A binder for this site on DsrB, a protein from Rouxiella badensis, has to cover aromatic, oily strands while accommodating the charged side chains around them. The binder here is a nanobody, numbered sequentially along its chain rather than by an antibody scheme. Every structure and every effect on binding below is computed, not measured.

The target: MGQIMKVNDLVTVKTDGGVRREGTVLEVETFYEGVMYLVALEDYPAGIWFFNESQSKDGTFVEPRDA

The starting nanobody: QVQLVESGGGLVQAGGSLRLSCAVSGRTSSVGAVGWFRQAPGKEREFVAGILWDGGLTYVADSAKGRFTISRDNAKNSVYLQMDSLKPEDTALYYCAASSLLLLGGLGRAAFYDYWGQGTQVTVSS

This is the structural model for those sequences.
């Protein structure tokens, strides 16, 4: 079980660009299978949803920024 | 309501390529993201790739990264999955699905998608 981030935390998110993008957590939704984060990015200030599965298979999508 | 129709599946030899299309119609203003899923016999359905409806960001699952590309034609309400370097283990029924949410990464949960196509079969022979 990884660390659960909170609203207003600074994070990085995994995308196809090869470089994780910086963002800010706007919402957190917890499910049995993992944690879903709404993350504001520079070009998406209202946020994009990402899901960190409890049993990761594609790595961790949302991580603390200084990780 | 939103309707999705897949096309472009077929039989192809290993190493070959296919391009799947997902035609999206109806109330497309309510679509936030489109994803491709696949299900092989005896296996769980798995996420393959996703794209935000505005075409800005994509994600391709690690199992297909570097081989598959997802895209959207800005002039059309279609989403494409270009599949290159196909392997026998890519054999599956491929579905496109739409969500009202802007969803991108880690979205192997079918429950996050509101609308589904009927699927198109891809068969890769060795």
């Amino acid at each position: 079980m990884g660390q659960i981030m909170k609203v207003n935390d600074l994070v990085t998110v995994k995308t196809d660009g090869g470089v994780r993008r910086e963002g800010t957590v706007l919402e957190v939704e917890t499910f049995y299978e993992g944690v879903m984060y709404l993350v504001a990015l520079e070009d998406y200030p209202a946020g994009i949803w990402f899901f960190n599965e409890s049993q990761s298979k594609d790595g961790t999508f949302v991580e603390p920024r200084d990780a | 309501q939103v309707q999705l129709v897949e096309s472009g599946g077929g039989l192809v030899q290993a190493g070959g390529s296919l391009r799947l299309s997902c035609a999206v119609s109806g109330r497309t203003s309510s679509v936030g993201a489109v994803g491709w899923f696949r299900q092989a016999p005896g296996k769980e359905r798995e996420f393959v790739a996703g794209i935000l409806w505005d075409g800005g960001l994509t994600y391709v699952a690690d199992s297909a990264k570097g081989r598959f590309t997802i895209s959207r034609d800005n002039a059309k309400n279609s989403v494409y999955l270009q599949m290159d370097s196909l392997k026998p283990e890519d054999t599956a029924l491929y579905y496109c699905a739409a969500s009202s949410l802007l969803l991108l990464g880690g979205l192997g949960r079918a429950a996050f998608y509101d609308y589904w196509g009927q699927g198109t079969q891809v068969t890769v022979s060795s």

Each mutant is compared with the reference, the best design up to that point.

## Position 111

Would ordering A111R give me a better binder? Yes, the prediction is for a better one. Ala111 in CDR3 has no steady contact, whereas arginine lies against the target's Phe31 and forms a salt bridge with its Glu33. A long stem with a positive tip seems to suit this aromatic and acidic pair. The mutant becomes the reference.

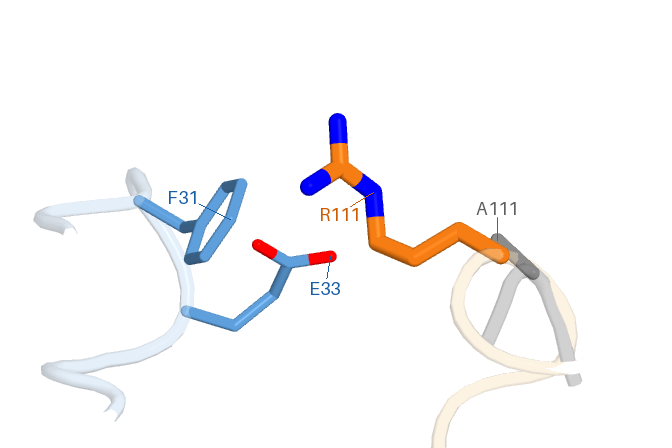
A111R beside the target's Phe31 and Glu33, with the old side chain gray, the new one orange and target residues blue. In every panel, a dashed line is a polar contact in that particular model; the discussion ignores those that don't recur across predictions.

## Position 54

Is D54S a gain-of-affinity swap? No, predicted affinity falls. Asp54 in CDR2 rests on the target's Tyr44 and hydrogen-bonds to it, while serine only grazes it. The binder's Leu102 also leaves that ring, so thinner coverage may be the cost.

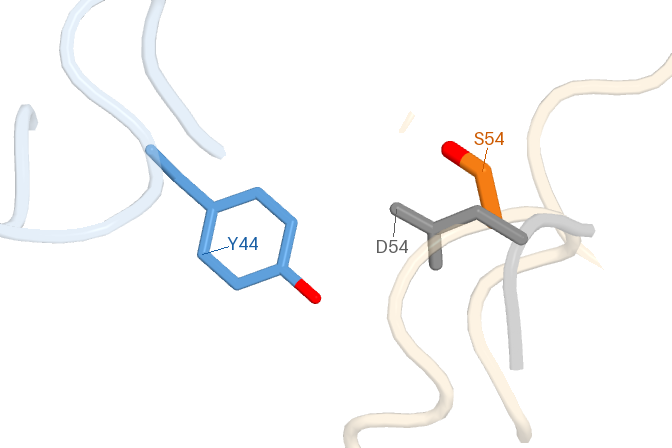
D54S beside the target's Tyr44.

## Position 106

True or false: G106P would favor binding. False; modelled binding is about the same. Proline gives CDR3 contact with the target's Asp58 and Phe61 where glycine had little. However, the binder's Gly105 loses its backbone hydrogen bond to the target's Phe51, so gains and losses may cancel.

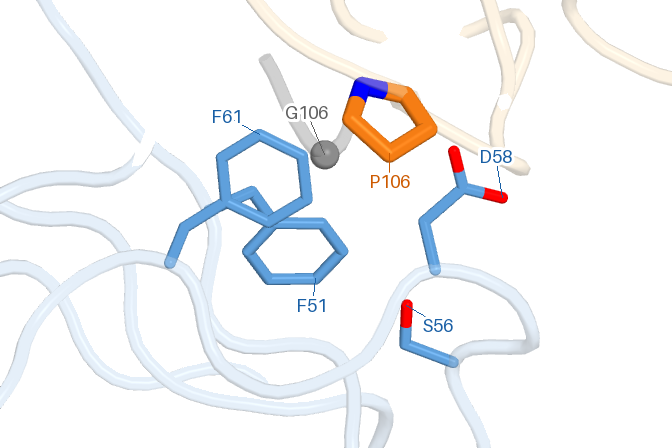
G106P with the target's Phe51, Ser56, Asp58 and Phe61.

## Positions 102, 106 and 107

Do L102K, G106D and L107G make the association less stable? No, it is predicted to become more stable. In CDR3, Lys102 keeps the backbone bond to the target's Trp49 but gives up leucine's contact with Tyr44. Asp106 hydrogen-bonds to the target's Ser56 and rests on Phe61, despite the like charge of Glu53 nearby. Gly107 drops leucine's contact with the target's Phe51. No single swap can be credited, and all three enter the reference.

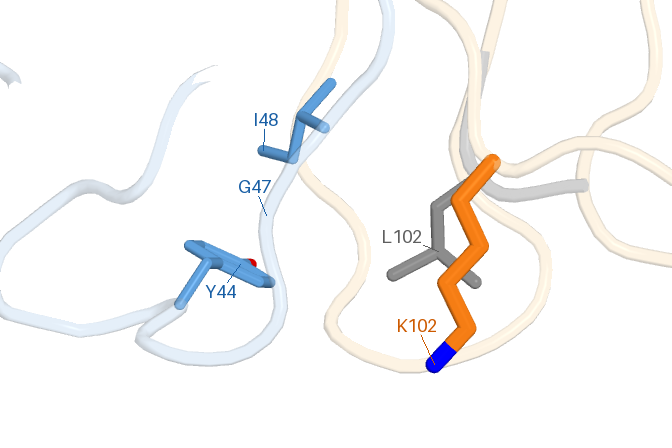
L102K with the target's Tyr44, Gly47 and Ile48.

## Positions 55, 59 and 105

Real talk, are G55L, Y59F and G105A bad news? Yes, predicted binding suffers badly. In CDR2, Leu55 leans on the target's Tyr44 in place of glycine's backbone bond, and Phe59 lacks the hydroxyl that bonded to the target's Lys14 and Asp58. Ala105 in CDR3 makes little contact. The lost hydrogen bonds are plausible culprits, but the swaps cannot be separated.

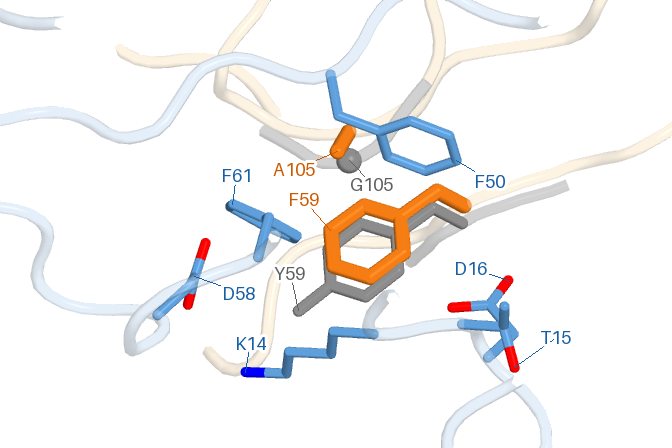
Y59F and G105A with target residues including Lys14, Asp58 and Phe61.

## Positions 102 and 108

Would K102R with G108H change how the nanobody binds? Yes, it is expected to bind more weakly. Arg102 keeps lysine's backbone bond to the target's Trp49. His108 meets the target's Glu53, whereas glycine only brushed Phe51. These CDR3 contacts do not explain the decline.

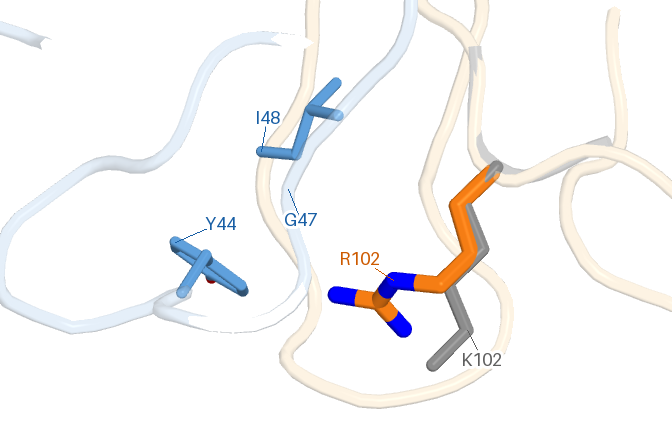
K102R with the target's Tyr44, Gly47 and Ile48.

## Position 108

Would ordering G108H alone give me a better binder? No, a worse one is predicted. The backbone of His108 bonds to the target's Glu53, while the binder's Tyr59 slips off the target's Asp58. Histidine is enough to hurt in this loop, perhaps because it lacks glycine's flexibility and finds no good seat for its ring.

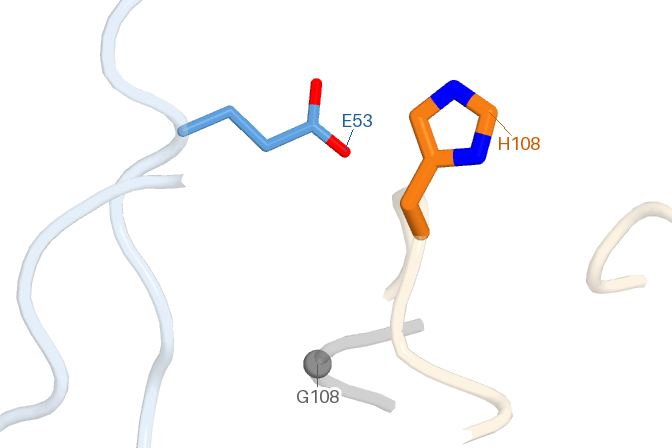
G108H by the target's Glu53, with the old binder laid onto the new pose.

## Position 57

Is L57E a gain-of-affinity swap? No, computed affinity is essentially unchanged. Like leucine, Glu57 in CDR2 lies on the target's Tyr44. It adds a salt bridge to the target's Arg21 but also approaches Asp43, so repulsion may offset attraction. The reference keeps leucine.

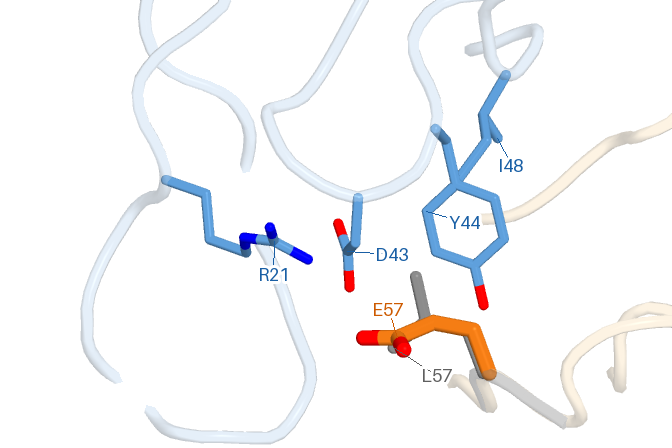
L57E with the target's Arg21, Asp43, Tyr44 and Ile48.

## Positions 59, 101 and 111

True or false: Y59R, L101I and R111P would favor binding. False; they are predicted to disfavor it strongly, and the nanobody docks differently. Arg59 leaves the target's Lys14 region for Glu29 and Trp49. Residue 101 moves from the target's Trp49 to the surface around Thr15, and Pro111 trades arginine's Glu33 salt bridge for a backbone bond to the target's Asp16. Removing several anchors together probably unseats the pose.

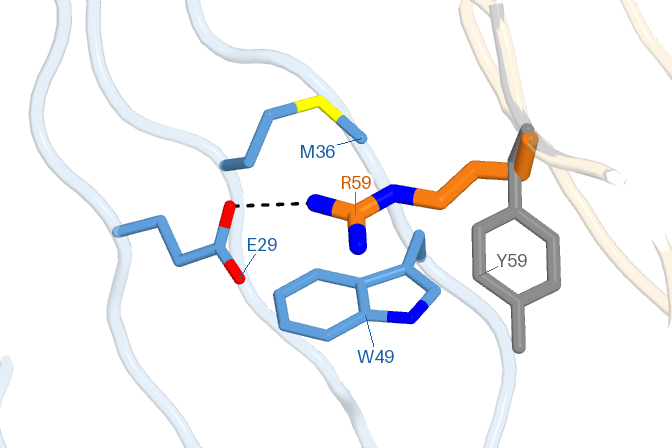
Y59R with the target's Glu29, Met36 and Trp49, the old binder laid onto the new pose.

## Positions 55 and 112

Do G55W and F112I make the association less stable? Yes, modelled stability drops. Trp55 spreads over the target's Leu41, Asp43, Tyr44 and Ile48, but the binder's Leu52 and Leu57 come off Tyr44. In CDR3, Ile112 keeps the target's Met36 and Phe51 yet misses Phe31, which phenylalanine reached. Either crowding or the lost ring could be responsible.

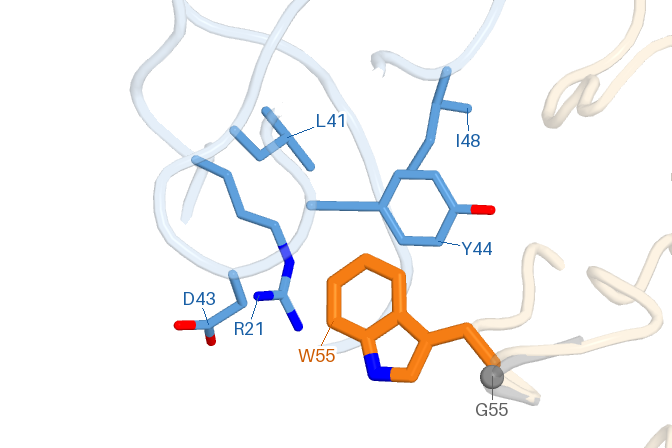
G55W with target residues including Leu41, Asp43, Tyr44 and Ile48.

## Positions 54, 59 and 105

Honestly, are D54F, Y59I and G105Y bad news? Yes, predicted binding is far worse, with no trustworthy pose. Asp54 and Gly105 have little contact in this reference, whereas Tyr59 grips the target's Lys14, Thr15, Asp16, Asp58 and Phe61. Losing that tyrosine is a likely factor, though the new rings might also fit poorly.

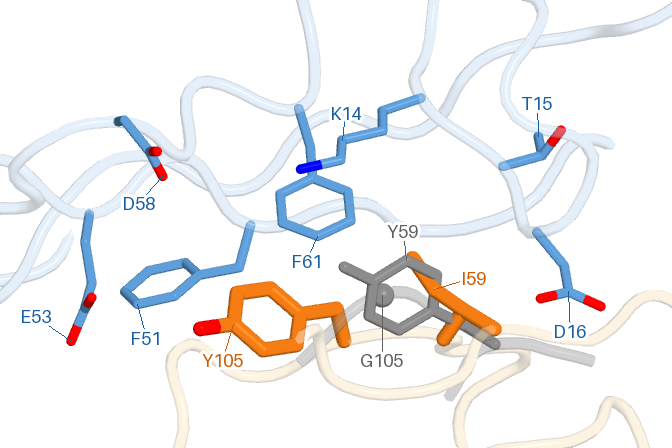
Y59I and G105Y with target residues including Lys14, Asp16, Phe51 and Phe61.

## Positions 108 and 109

Would G108H with R109P change how the nanobody binds? Yes, it is expected to bind more strongly. His108 now nestles among the target's Met36, Trp49, Phe50 and Phe51 and hydrogen-bonds to the Trp49 backbone. Pro109 gives up arginine's salt bridge to the target's Glu53 and rests on Glu33 and Phe51. Since histidine alone hurt, proline probably shapes the loop so that the ring can settle in. Both swaps join the reference.

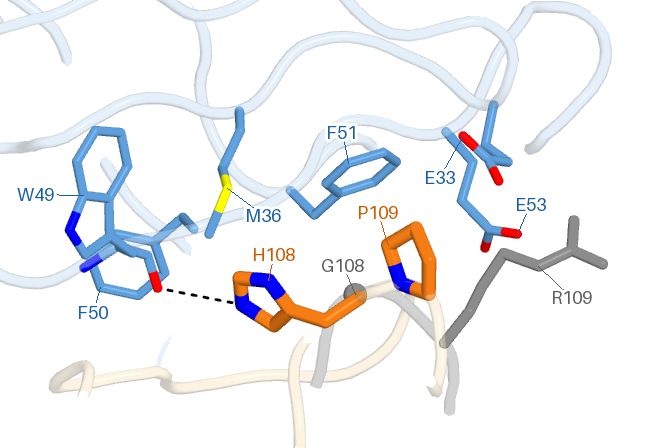
G108H and R109P with the target's Glu33, Met36, Trp49, Phe50, Phe51 and Glu53.

## Position 106 again

Would ordering D106N give me a better binder? No, an equivalent one is predicted. Asparagine keeps aspartate's contact with the target's Phe61 and adds a hydrogen bond to its Asp58. The negative charge thus seems dispensable, though the reference retains it.

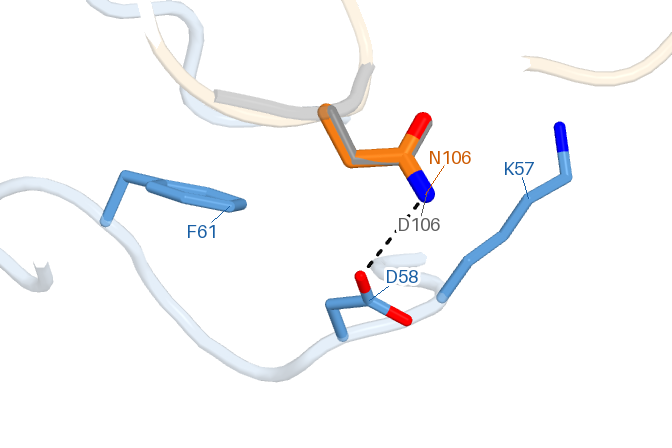
D106N with the target's Lys57, Asp58 and Phe61.

## Positions 102, 104 and 106

Are K102R, L104D and D106I gain-of-affinity swaps? No, predicted affinity falls sharply. Arg102 loses the backbone bond to the target's Trp49, and Ile106 stays on its Phe61. Asp104 keeps leucine's contacts with the target's Trp49 and Phe50, but puts a charge against an aromatic surface. Shedding water from that charge may be costly, although this swap is not tested alone.

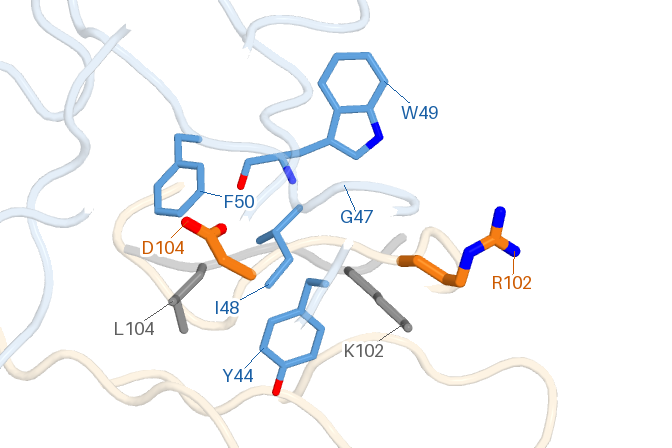
L104D and K102R with target residues including Ile48, Trp49 and Phe50.

## Positions 52, 54 and 112

True or false: L52F, D54S and F112W would favor binding. False; the prediction is far worse and yields no reliable pose. In the reference, Leu52 and Asp54 hold the target's Tyr44, while Phe112 covers its Phe31 and Met36. D54S already hurt an earlier design, and the larger rings may add crowding.

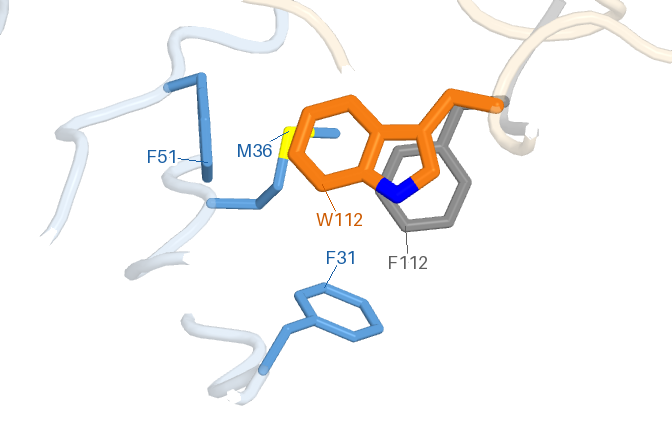
F112W with the target's Phe31, Met36 and Phe51.

## Positions 33 and 110

Do A33T and A110P make the association less stable? No, computed stability is about the same. Neither position 33 in CDR1 nor position 110 in CDR3 steadily touches the target, before or after. The binder's Asp54 lets go of the target's Tyr44 without evident cost. The swaps are not kept.

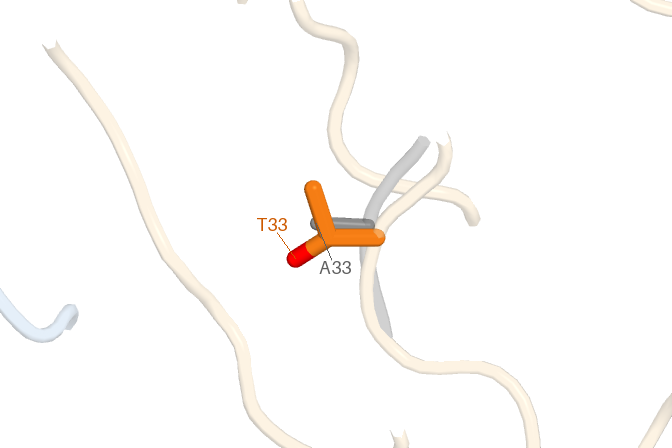
A33T, with no target residue close enough to draw.

## Positions 57 and 107

So, are L57I and G107P bad news? Yes, modelled binding suffers greatly. Ile57 keeps the target's Tyr44 and adds Thr15, and Pro107, like glycine, only skims the target. However, the binder's His108 loses the target's Met36 and Trp49. A rigid neighbor may pull the histidine out of place, though isoleucine cannot be cleared.

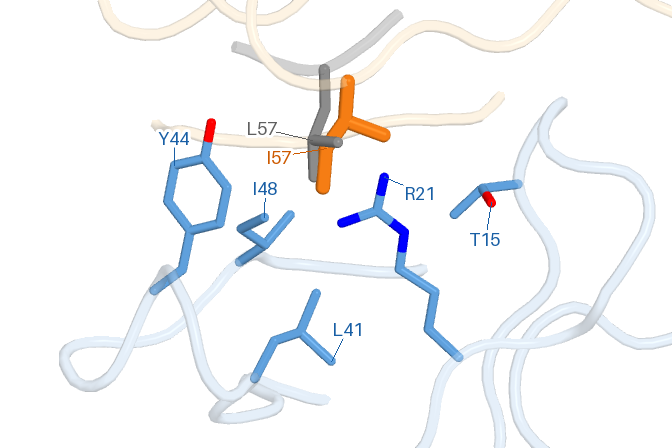
L57I with target residues including Thr15, Tyr44 and Ile48.

## Position 103

Would L103E change how the nanobody binds? Yes, it is predicted to bind far more weakly, and no dependable pose emerges. Leu103 in CDR3 lies against the target's Trp49. Glutamate replaces that oily contact with a charge, which this hydrophobic surface probably cannot accommodate.

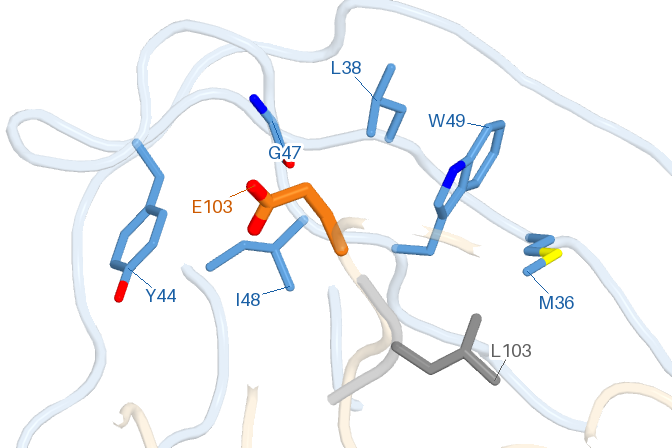
L103E laid onto the earlier design's pose, with target residues including Met36, Leu38 and Trp49.

## What the target wants

The best design carries L102K, G106D, L107G, G108H, R109P and A111R. Its modelled interface is confident, and it is predicted to bind far better than the starting nanobody.

Its sequence: QVQLVESGGGLVQAGGSLRLSCAVSGRTSSVGAVGWFRQAPGKEREFVAGILWDGGLTYVADSAKGRFTISRDNAKNSVYLQMDSLKPEDTALYYCAASSLKLLGDGHPARFYDYWGQGTQVTVSS

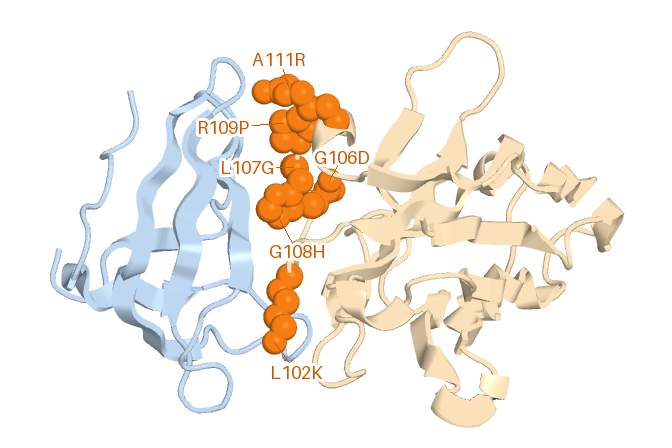
The final complex, with the target pale blue, the binder pale orange and the side chains that differ from the start as orange spheres.

The predictions favor a CDR3 that pairs its backbone with the target's Trp49 at binder positions 102 and 104, with leucines at 101, 103 and 104 covering the aromatic strand. They favor His108 when Pro109 accompanies it, a positive Arg111 facing the target's Glu33, and Phe112 on the target's Phe31 and Met36. Position 106 accepts aspartate or asparagine.

In CDR2, the favored designs keep Leu52, Asp54 and Leu57 by the target's Tyr44, and Tyr59 by its Lys14 and Phe61. The framework's Asp62 and Lys65 complement the target's Lys14 and Asp16.

Single swaps argue against an acid at binder position 103, serine at 54 and histidine at 108 without the proline. Combined swaps suggest, less certainly, avoiding an acid at 104, replacements for Tyr59 or Phe112, bulk at 55 or 105, and proline at 107.